# A nanobody against a RecQ-1-like helix-turn-helix protein

The target is a RecQ-1-like helix-turn-helix domain-containing protein from Bacteroidota, possibly just one domain of it.

Target sequence: MKSIVNKSGQKVNIITNIDRKLPLEDIAKSQGKEIGELIKEIENIVASGTKINIDYHLNNILDEDTQQEIYDYFLEDAESDDISAAYDEFDGDFSEEELRLMKIKFMSEMAN

Starting nanobody, numbered sequentially rather than by an antibody scheme: EVQLVESGGGLVQAGGSLRLSCVASGITLDLRPMAWYRQPPGNERDWVATITRKLPLYADSVKGRFTVSRDNAKNTLYLQMNSLEPEDTATYYCWDPTNNIWGQGTLVTVSS

In silico complex, binder last:
Amino acid sequence: MKSIVNKSGQKVNIITNIDRKLPLEDIAKSQGKEIGELIKEIENIVASGTKINIDYHLNNILDEDTQQEIYDYFLEDAESDDISAAYDEFDGDFSEEELRLMKIKFMSEMAN
Amino acid sequence: EVQLVESGGGLVQAGGSLRLSCVASGITLDLRPMAWYRQPPGNERDWVATITRKLPLYADSVKGRFTVSRDNAKNTLYLQMNSLEPEDTATYYCWDPTNNIWGQGTLVTVSS
């Protein structure tokens, strides 16, 4: 019972802090999570139909041309949403974390 | 003039199946990203599924039960809905994100 309330509160907290553009690393620490765990949770939130804008984080780690290249892979070439498939497609040029962040952006925009 | 027309909605018992169609005119659906949304009574519009050139994506609540597909010869987007539950009751809309065009919707009612 209480874990359900904590889970809902965690999602609301994550969404609110991202809307305030807090560093993802700081959001993860505040919830006692590694950044990779937070990123997977953001992916789950977007998969449930919630729009999340993480452009402020992406723009600090990937240039515009690289973001477009990865975005176009998901839009045009991908045959699965598995991150390992994307990782293999790019021959390891981008980390799984970077690719997952781009998947989050792609899914959030496809949800409107 | 881009136009999207949904059909196939109706009343179905829990556990049943329906296939929704969205016929497009004024555009060719080939290679174009297309989406399904739903609006439960008294609620906000929720993302259901998106199909890109090659990749179907699903909201977690429908994954494994719903299948989005496209028949380019008929210029038609489909949503196959299996194992329907009362919470799937909603007006279902197809959406062309490229032109920001919505259909008028088709009502699905799932009774217990």

Every structure and every change in binding described here comes from computer prediction, not from measurement.

## The CDR2 loop

We begin with L57→A in the nanobody's CDR2, where the leucine lies against D81 and F106 of the target. Predicted affinity decreases, so the starting sequence remains our working design, the one each new variant is built on and compared with. The model cannot place the alanine variant with confidence, which leaves us no new contacts to inspect. Alanine keeps only a methyl group, and it plausibly falls short of the hydrophobic surface that leucine reaches.

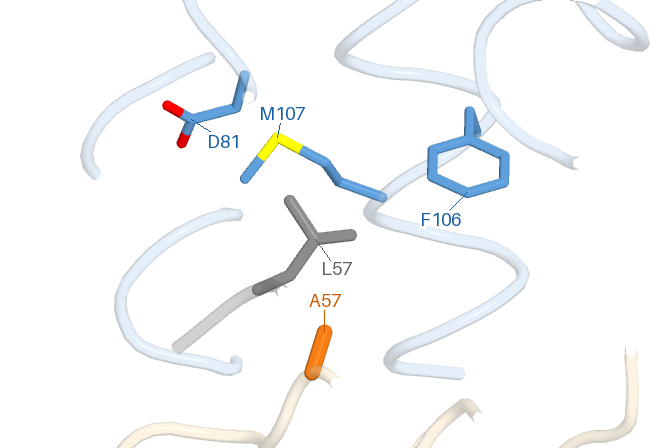
L57→A near target D81, F106 and M107, with the old side chain in gray, the new one in orange and the target's residues in blue. These views use one predicted model apiece and draw its polar contacts as dashes; only those that persist from model to model count as bonds in the text.

Two positions back, we try L55→V. This leucine rests on A78, S80 and D81, in a loop of the target. The mutation is predicted to impair binding, and we keep L55. Again the placement is uncertain. Valine is also hydrophobic, but it is shorter and branches right beside the backbone, so hydrophobicity alone seems not to be enough here.

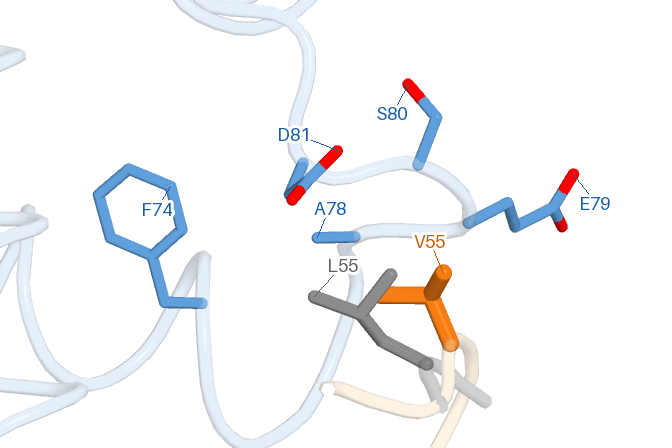
L55→V, laid onto the earlier design's pose, with target F74 and A78 through D81.

## CDR3 and the CDR1 and CDR2 loops

Now take P97→F in CDR3, where the proline has no consistent contact with the target. Predicted affinity increases, and F97 joins the working design. The new ring sits against target M110, and an aromatic face is a good partner for methionine's flexible, sulfur-containing side chain. That added packing is the likely benefit, although the surroundings adjust too. Nanobody T50 gains a hydrogen bond to the backbone of M110, W47 reaches target N112 as W95 leaves it, and L57 trades target D81 for A111.

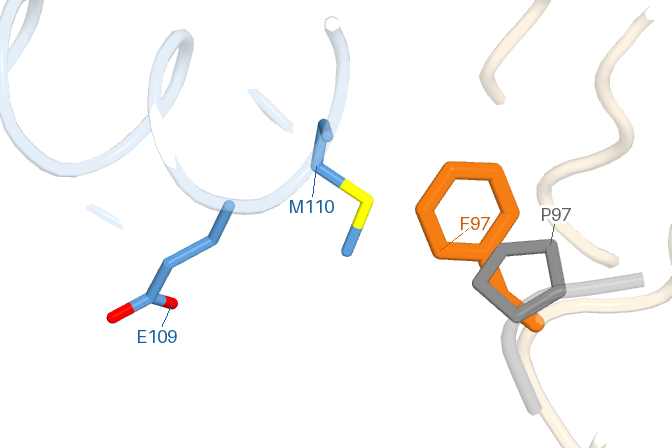
P97→F beside target E109 and M110.

The next variant combines L29→V in CDR1, R53→K in CDR2 and N100→K in CDR3. Of the old residues, only R53 reliably touches the target: its backbone hydrogen-bonds to the backbone of L75, while its side chain lies along E76 and forms a salt bridge with it. The combination is favored by the calculation, and all three mutations are carried forward.

K53 keeps the backbone bond and the contact with E76. The salt bridge is absent from this model, though lysine retains the charge to form one. V29 and K100 make no regular contact. Nothing here explains the gain, and we cannot assign it to any one mutation.

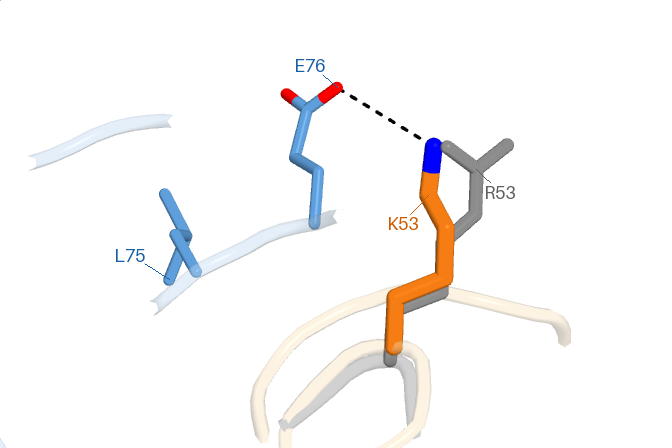
R53→K with target L75 and E76.

Staying in CDR3, we make N99→S, at an asparagine with no stable partner on the target. This is expected to hurt binding, so N99 stays. Serine finds no partner either. The contacts offer no explanation, although an effect on the loop's own shape is possible.

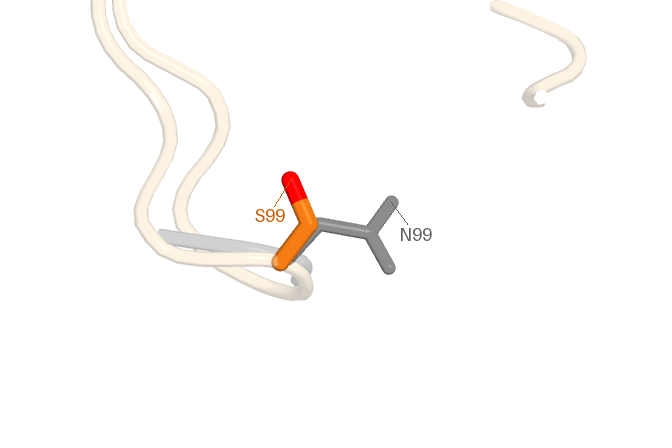
N99→S, with no target residue close enough to be drawn.

## Around the target's helices

We return to CDR2 for L57→Q. In the current working design, this leucine lies against target M107. The mutation is predicted to diminish binding sharply and is dropped. No reliable arrangement of the complex emerges. Glutamine has ample length, but it ends in a polar amide that is costly to bury without hydrogen-bond partners. Taken with the alanine result, this suggests that the position needs both reach and nonpolar character.

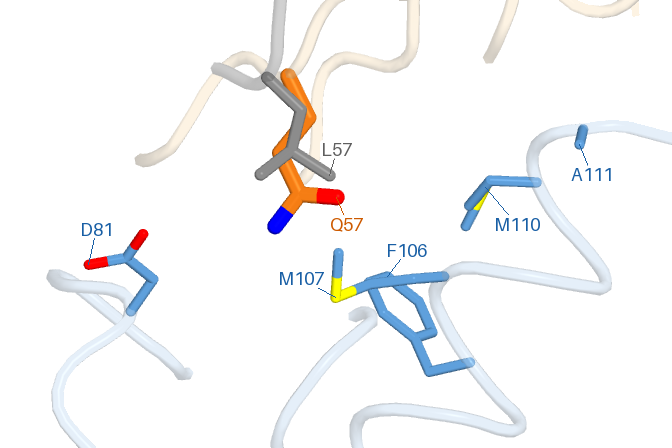
L57→Q among target D81, F106, M107, M110 and A111.

Consider now P33→A, T50→P and L55→N together. P33, in CDR1, touches target L75 and M110. In CDR2, T50 hydrogen-bonds to the backbone of M110, and L55 rests on A78 and S80. The calculation strongly disfavors this variant, and we keep none of it.

With the complex poorly defined, we can only list suspects. Alanine gives up the proline ring, proline at position 50 has no hydroxyl and may distort the strand, and asparagine makes a nonpolar contact polar. Any or all of these could contribute.

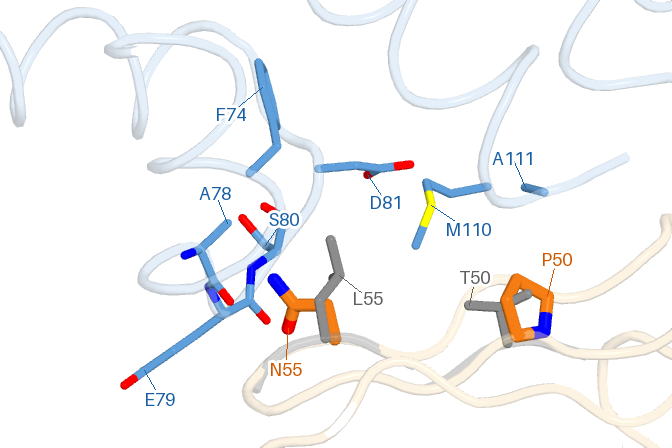
L55→N and T50→P, laid onto the earlier design's pose, with target F74, A78 through D81, M110 and A111.

Over in CDR1 comes T28→D, at a threonine that does not consistently meet the target. It is predicted to improve binding, and D28 enters the working design. The aspartate makes no lasting contact either, so the interface does not tell us why this negative charge is favored.

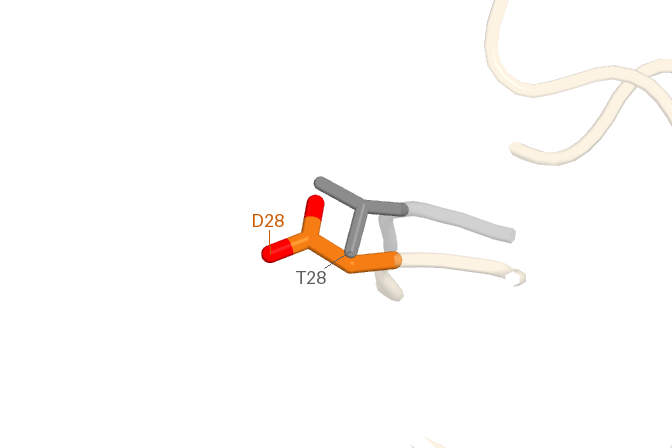
T28→D, with no target residue within drawing range.

Our next variant makes T52→I, K54→R and L55→T, all in CDR2. T52 nestles against target L75 and F106, K54 lies along D77 and E79, and L55 touches A78, E79 and S80. Predicted affinity decreases steeply, and the working design is unchanged. The model is unsure where this nanobody sits. Isoleucine may crowd position 52, arginine brings a bulkier charged group, and threonine shortens position 55 much as valine does, but we cannot separate their effects.

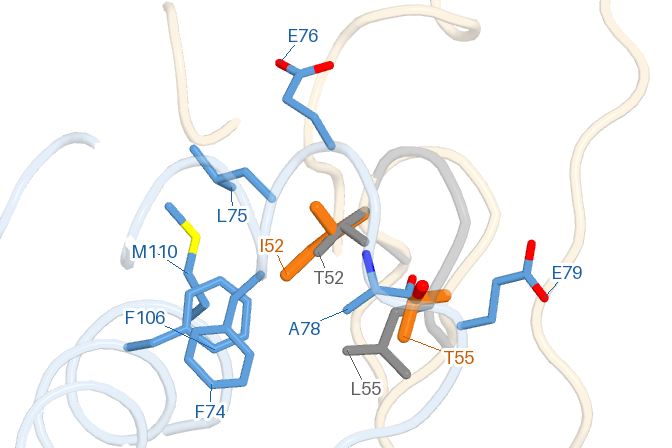
L55→T and T52→I, laid onto the earlier design's pose, with target F74, L75, E76, A78, E79, F106 and M110.

What about T52→S on its own? This removes just a methyl group from the threonine that touches target L75 and F106. It is expected to hurt binding badly, so T52 is retained.

Serine still touches L75 and even hydrogen-bonds to its backbone, but it no longer reaches F106. Nearby, nanobody K54 gains a salt bridge with target E79 and loses contact with D77, while K53 loses the salt bridge to E76 that it shows in the working design. The likely lesson is that threonine's methyl fills a small hydrophobic space, and that new polar contacts do not make up for leaving it empty.

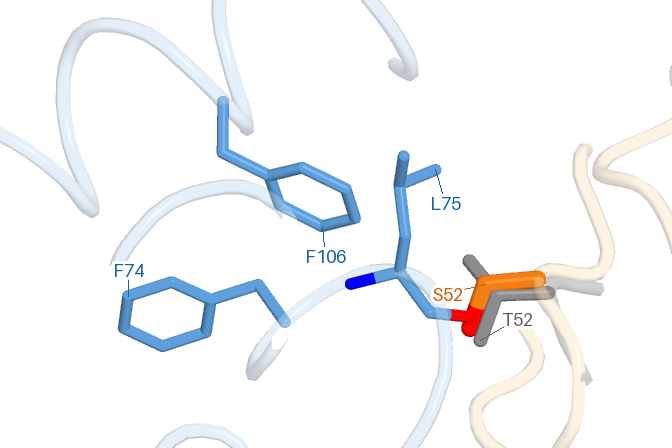
T52→S with target F74, L75 and F106.

## Where CDR1 and CDR2 meet the target

Next is P33→I, which replaces the CDR1 proline lying against target L75 and M110. The calculation disfavors it by a wide margin, and the proline stays. We get no trustworthy structure for the complex. Isoleucine is hydrophobic enough for such neighbors, so what matters is probably proline's compact ring or the constraint it places on the backbone. That reading also fits the earlier variant containing A33.

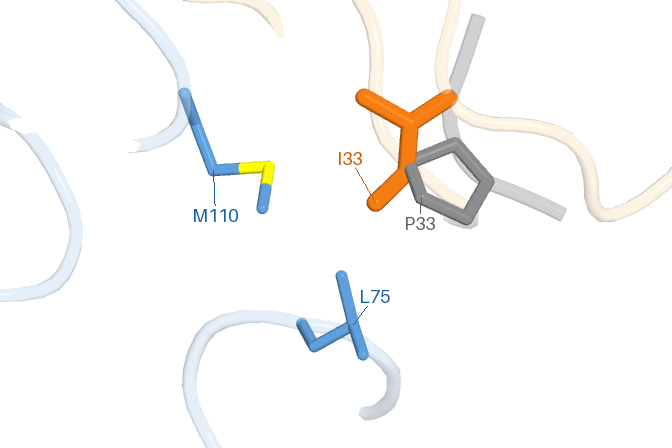
P33→I next to target L75 and M110.

One residue earlier, we make R32→H. The arginine has no persistent contact with the target. This mutation is predicted to boost binding, and we carry it forward. Histidine settles against target E76 and hydrogen-bonds to it, while nanobody L57 loses a contact with target F106. A short, fairly rigid ring may present its hydrogen-bond donor to the glutamate more dependably than a long, mobile arginine does. Opposite charge alone evidently does not guarantee a contact.

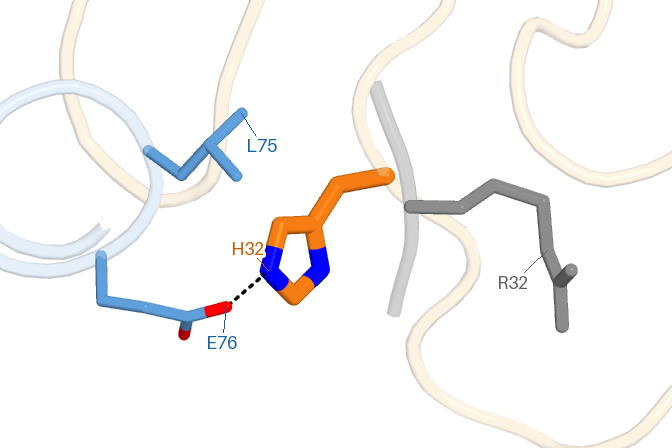
R32→H with target L75 and E76.

Now T50→I, in CDR2. The threonine touches target M110 and hydrogen-bonds to its backbone. Predicted affinity decreases greatly, so we keep T50. The variant's position on the target is uncertain, but the chemistry suggests a reason. Isoleucine preserves threonine's branching while adding bulk and removing the hydroxyl, which could leave a target backbone group buried without a partner. The proline tried here earlier lacks that hydroxyl too.

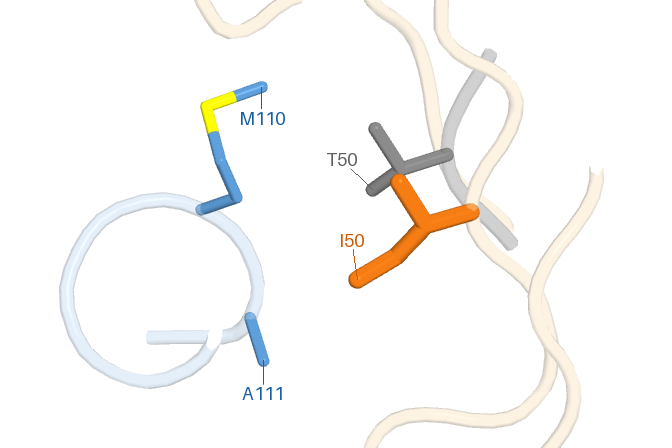
T50→I beside target M110 and A111.

With L55→F, an aromatic ring replaces the leucine that rests on target A78 and S80. The change is predicted to impair binding severely and is not adopted.

Phenylalanine actually touches more of the target loop, from A78 through D81. Elsewhere, though, nanobody H32 loses both its hydrogen bond and its packing with target E76, and K53 loses its salt bridge to the same residue. The larger ring may shift the nanobody enough to disturb those interactions. Since the smaller valine is also disfavored, position 55 appears to need a close match in size and shape.

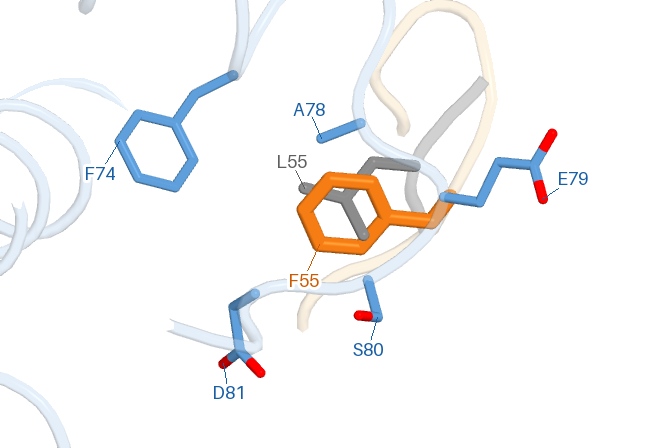
L55→F against target F74 and the loop from A78 to D81.

We then combine H32→A, T52→S and L57→I. Beforehand, H32 touches and hydrogen-bonds to target E76, T52 contacts L75 and F106, and L57 lies on M107. This set is expected to hurt binding substantially, and all three mutations are discarded.

A32 has no regular contact with the target. S52 touches L75 and hydrogen-bonds to the backbones of F74 and L75, but again misses F106. I57 leaves M107 and only grazes A111, while nanobody L55 picks up target D81. We know that T52→S alone carries a large predicted penalty, so we cannot tell how much the other mutations add.

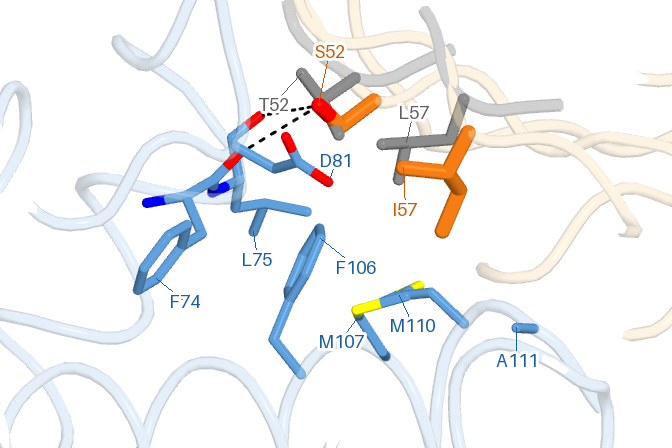
T52→S and L57→I with target F74, L75, D81, F106, M107, M110 and A111.

Another variant brings together L55→F, L57→M and F97→M. The residues being replaced touch, respectively, target A78 and S80, target M107, and target M110. It is predicted to diminish binding markedly, and the working design stands. The model settles on no dependable complex. All three replacements are hydrophobic, but each changes the shape of a contact. L55→F is strongly disfavored by itself and may account for the result, so neither methionine can be judged separately.

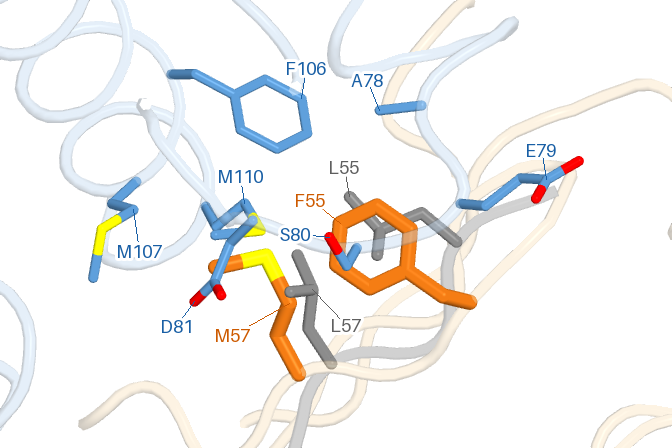
L55→F and L57→M with target A78 through D81, F106, M107 and M110.

## The interface as a whole

The best design overall carries T28→D, L29→V, R32→H, R53→K, P97→F and N100→K. It is predicted to bind far better than the starting nanobody, and its interface is modelled with confidence.

Final sequence: EVQLVESGGGLVQAGGSLRLSCVASGIDVDLHPMAWYRQPPGNERDWVATITKKLPLYADSVKGRFTVSRDNAKNTLYLQMNSLEPEDTATYYCWDFTNKIWGQGTLVTVSS

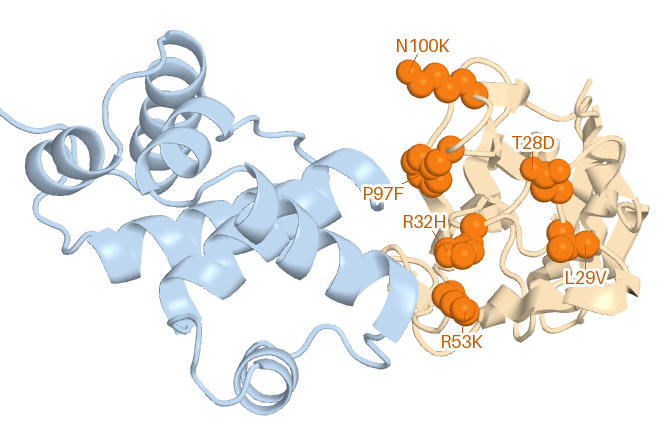
The whole final complex, with the target in pale blue, the nanobody in pale orange and the side chains that differ from the start as orange spheres.

So what does this target want? The predictions favor closely fitted side chains over its hydrophobic residues L75, F106, M107 and M110. On the nanobody, that means a compact proline at 33, an aromatic ring at 97, leucine at 57 and threonine, with its methyl, at 52. Threonine at 50 adds a hydrogen bond to the backbone of M110. Framework residues Y37 and W47 cover the target's C-terminal end, although neither is tested by mutation.

Along the target's acidic edge, the favored design offers E76 a hydrogen bond from H32 and a salt bridge from K53, whose backbone also pairs with that of target L75. Nanobody K54 lies along D77 and E79, and a leucine at 55 fits against A78 and S80.

The calculations argue against shrinking position 52, 55 or 57, making 57 polar, enlarging 55, or putting isoleucine at 33 or 50. They also disfavor serine at 99, for reasons the contacts do not reveal. The predicted gains that we can explain come from recruiting residues that had no regular contact, at 32 and 97, while preserving the snug fit already in place.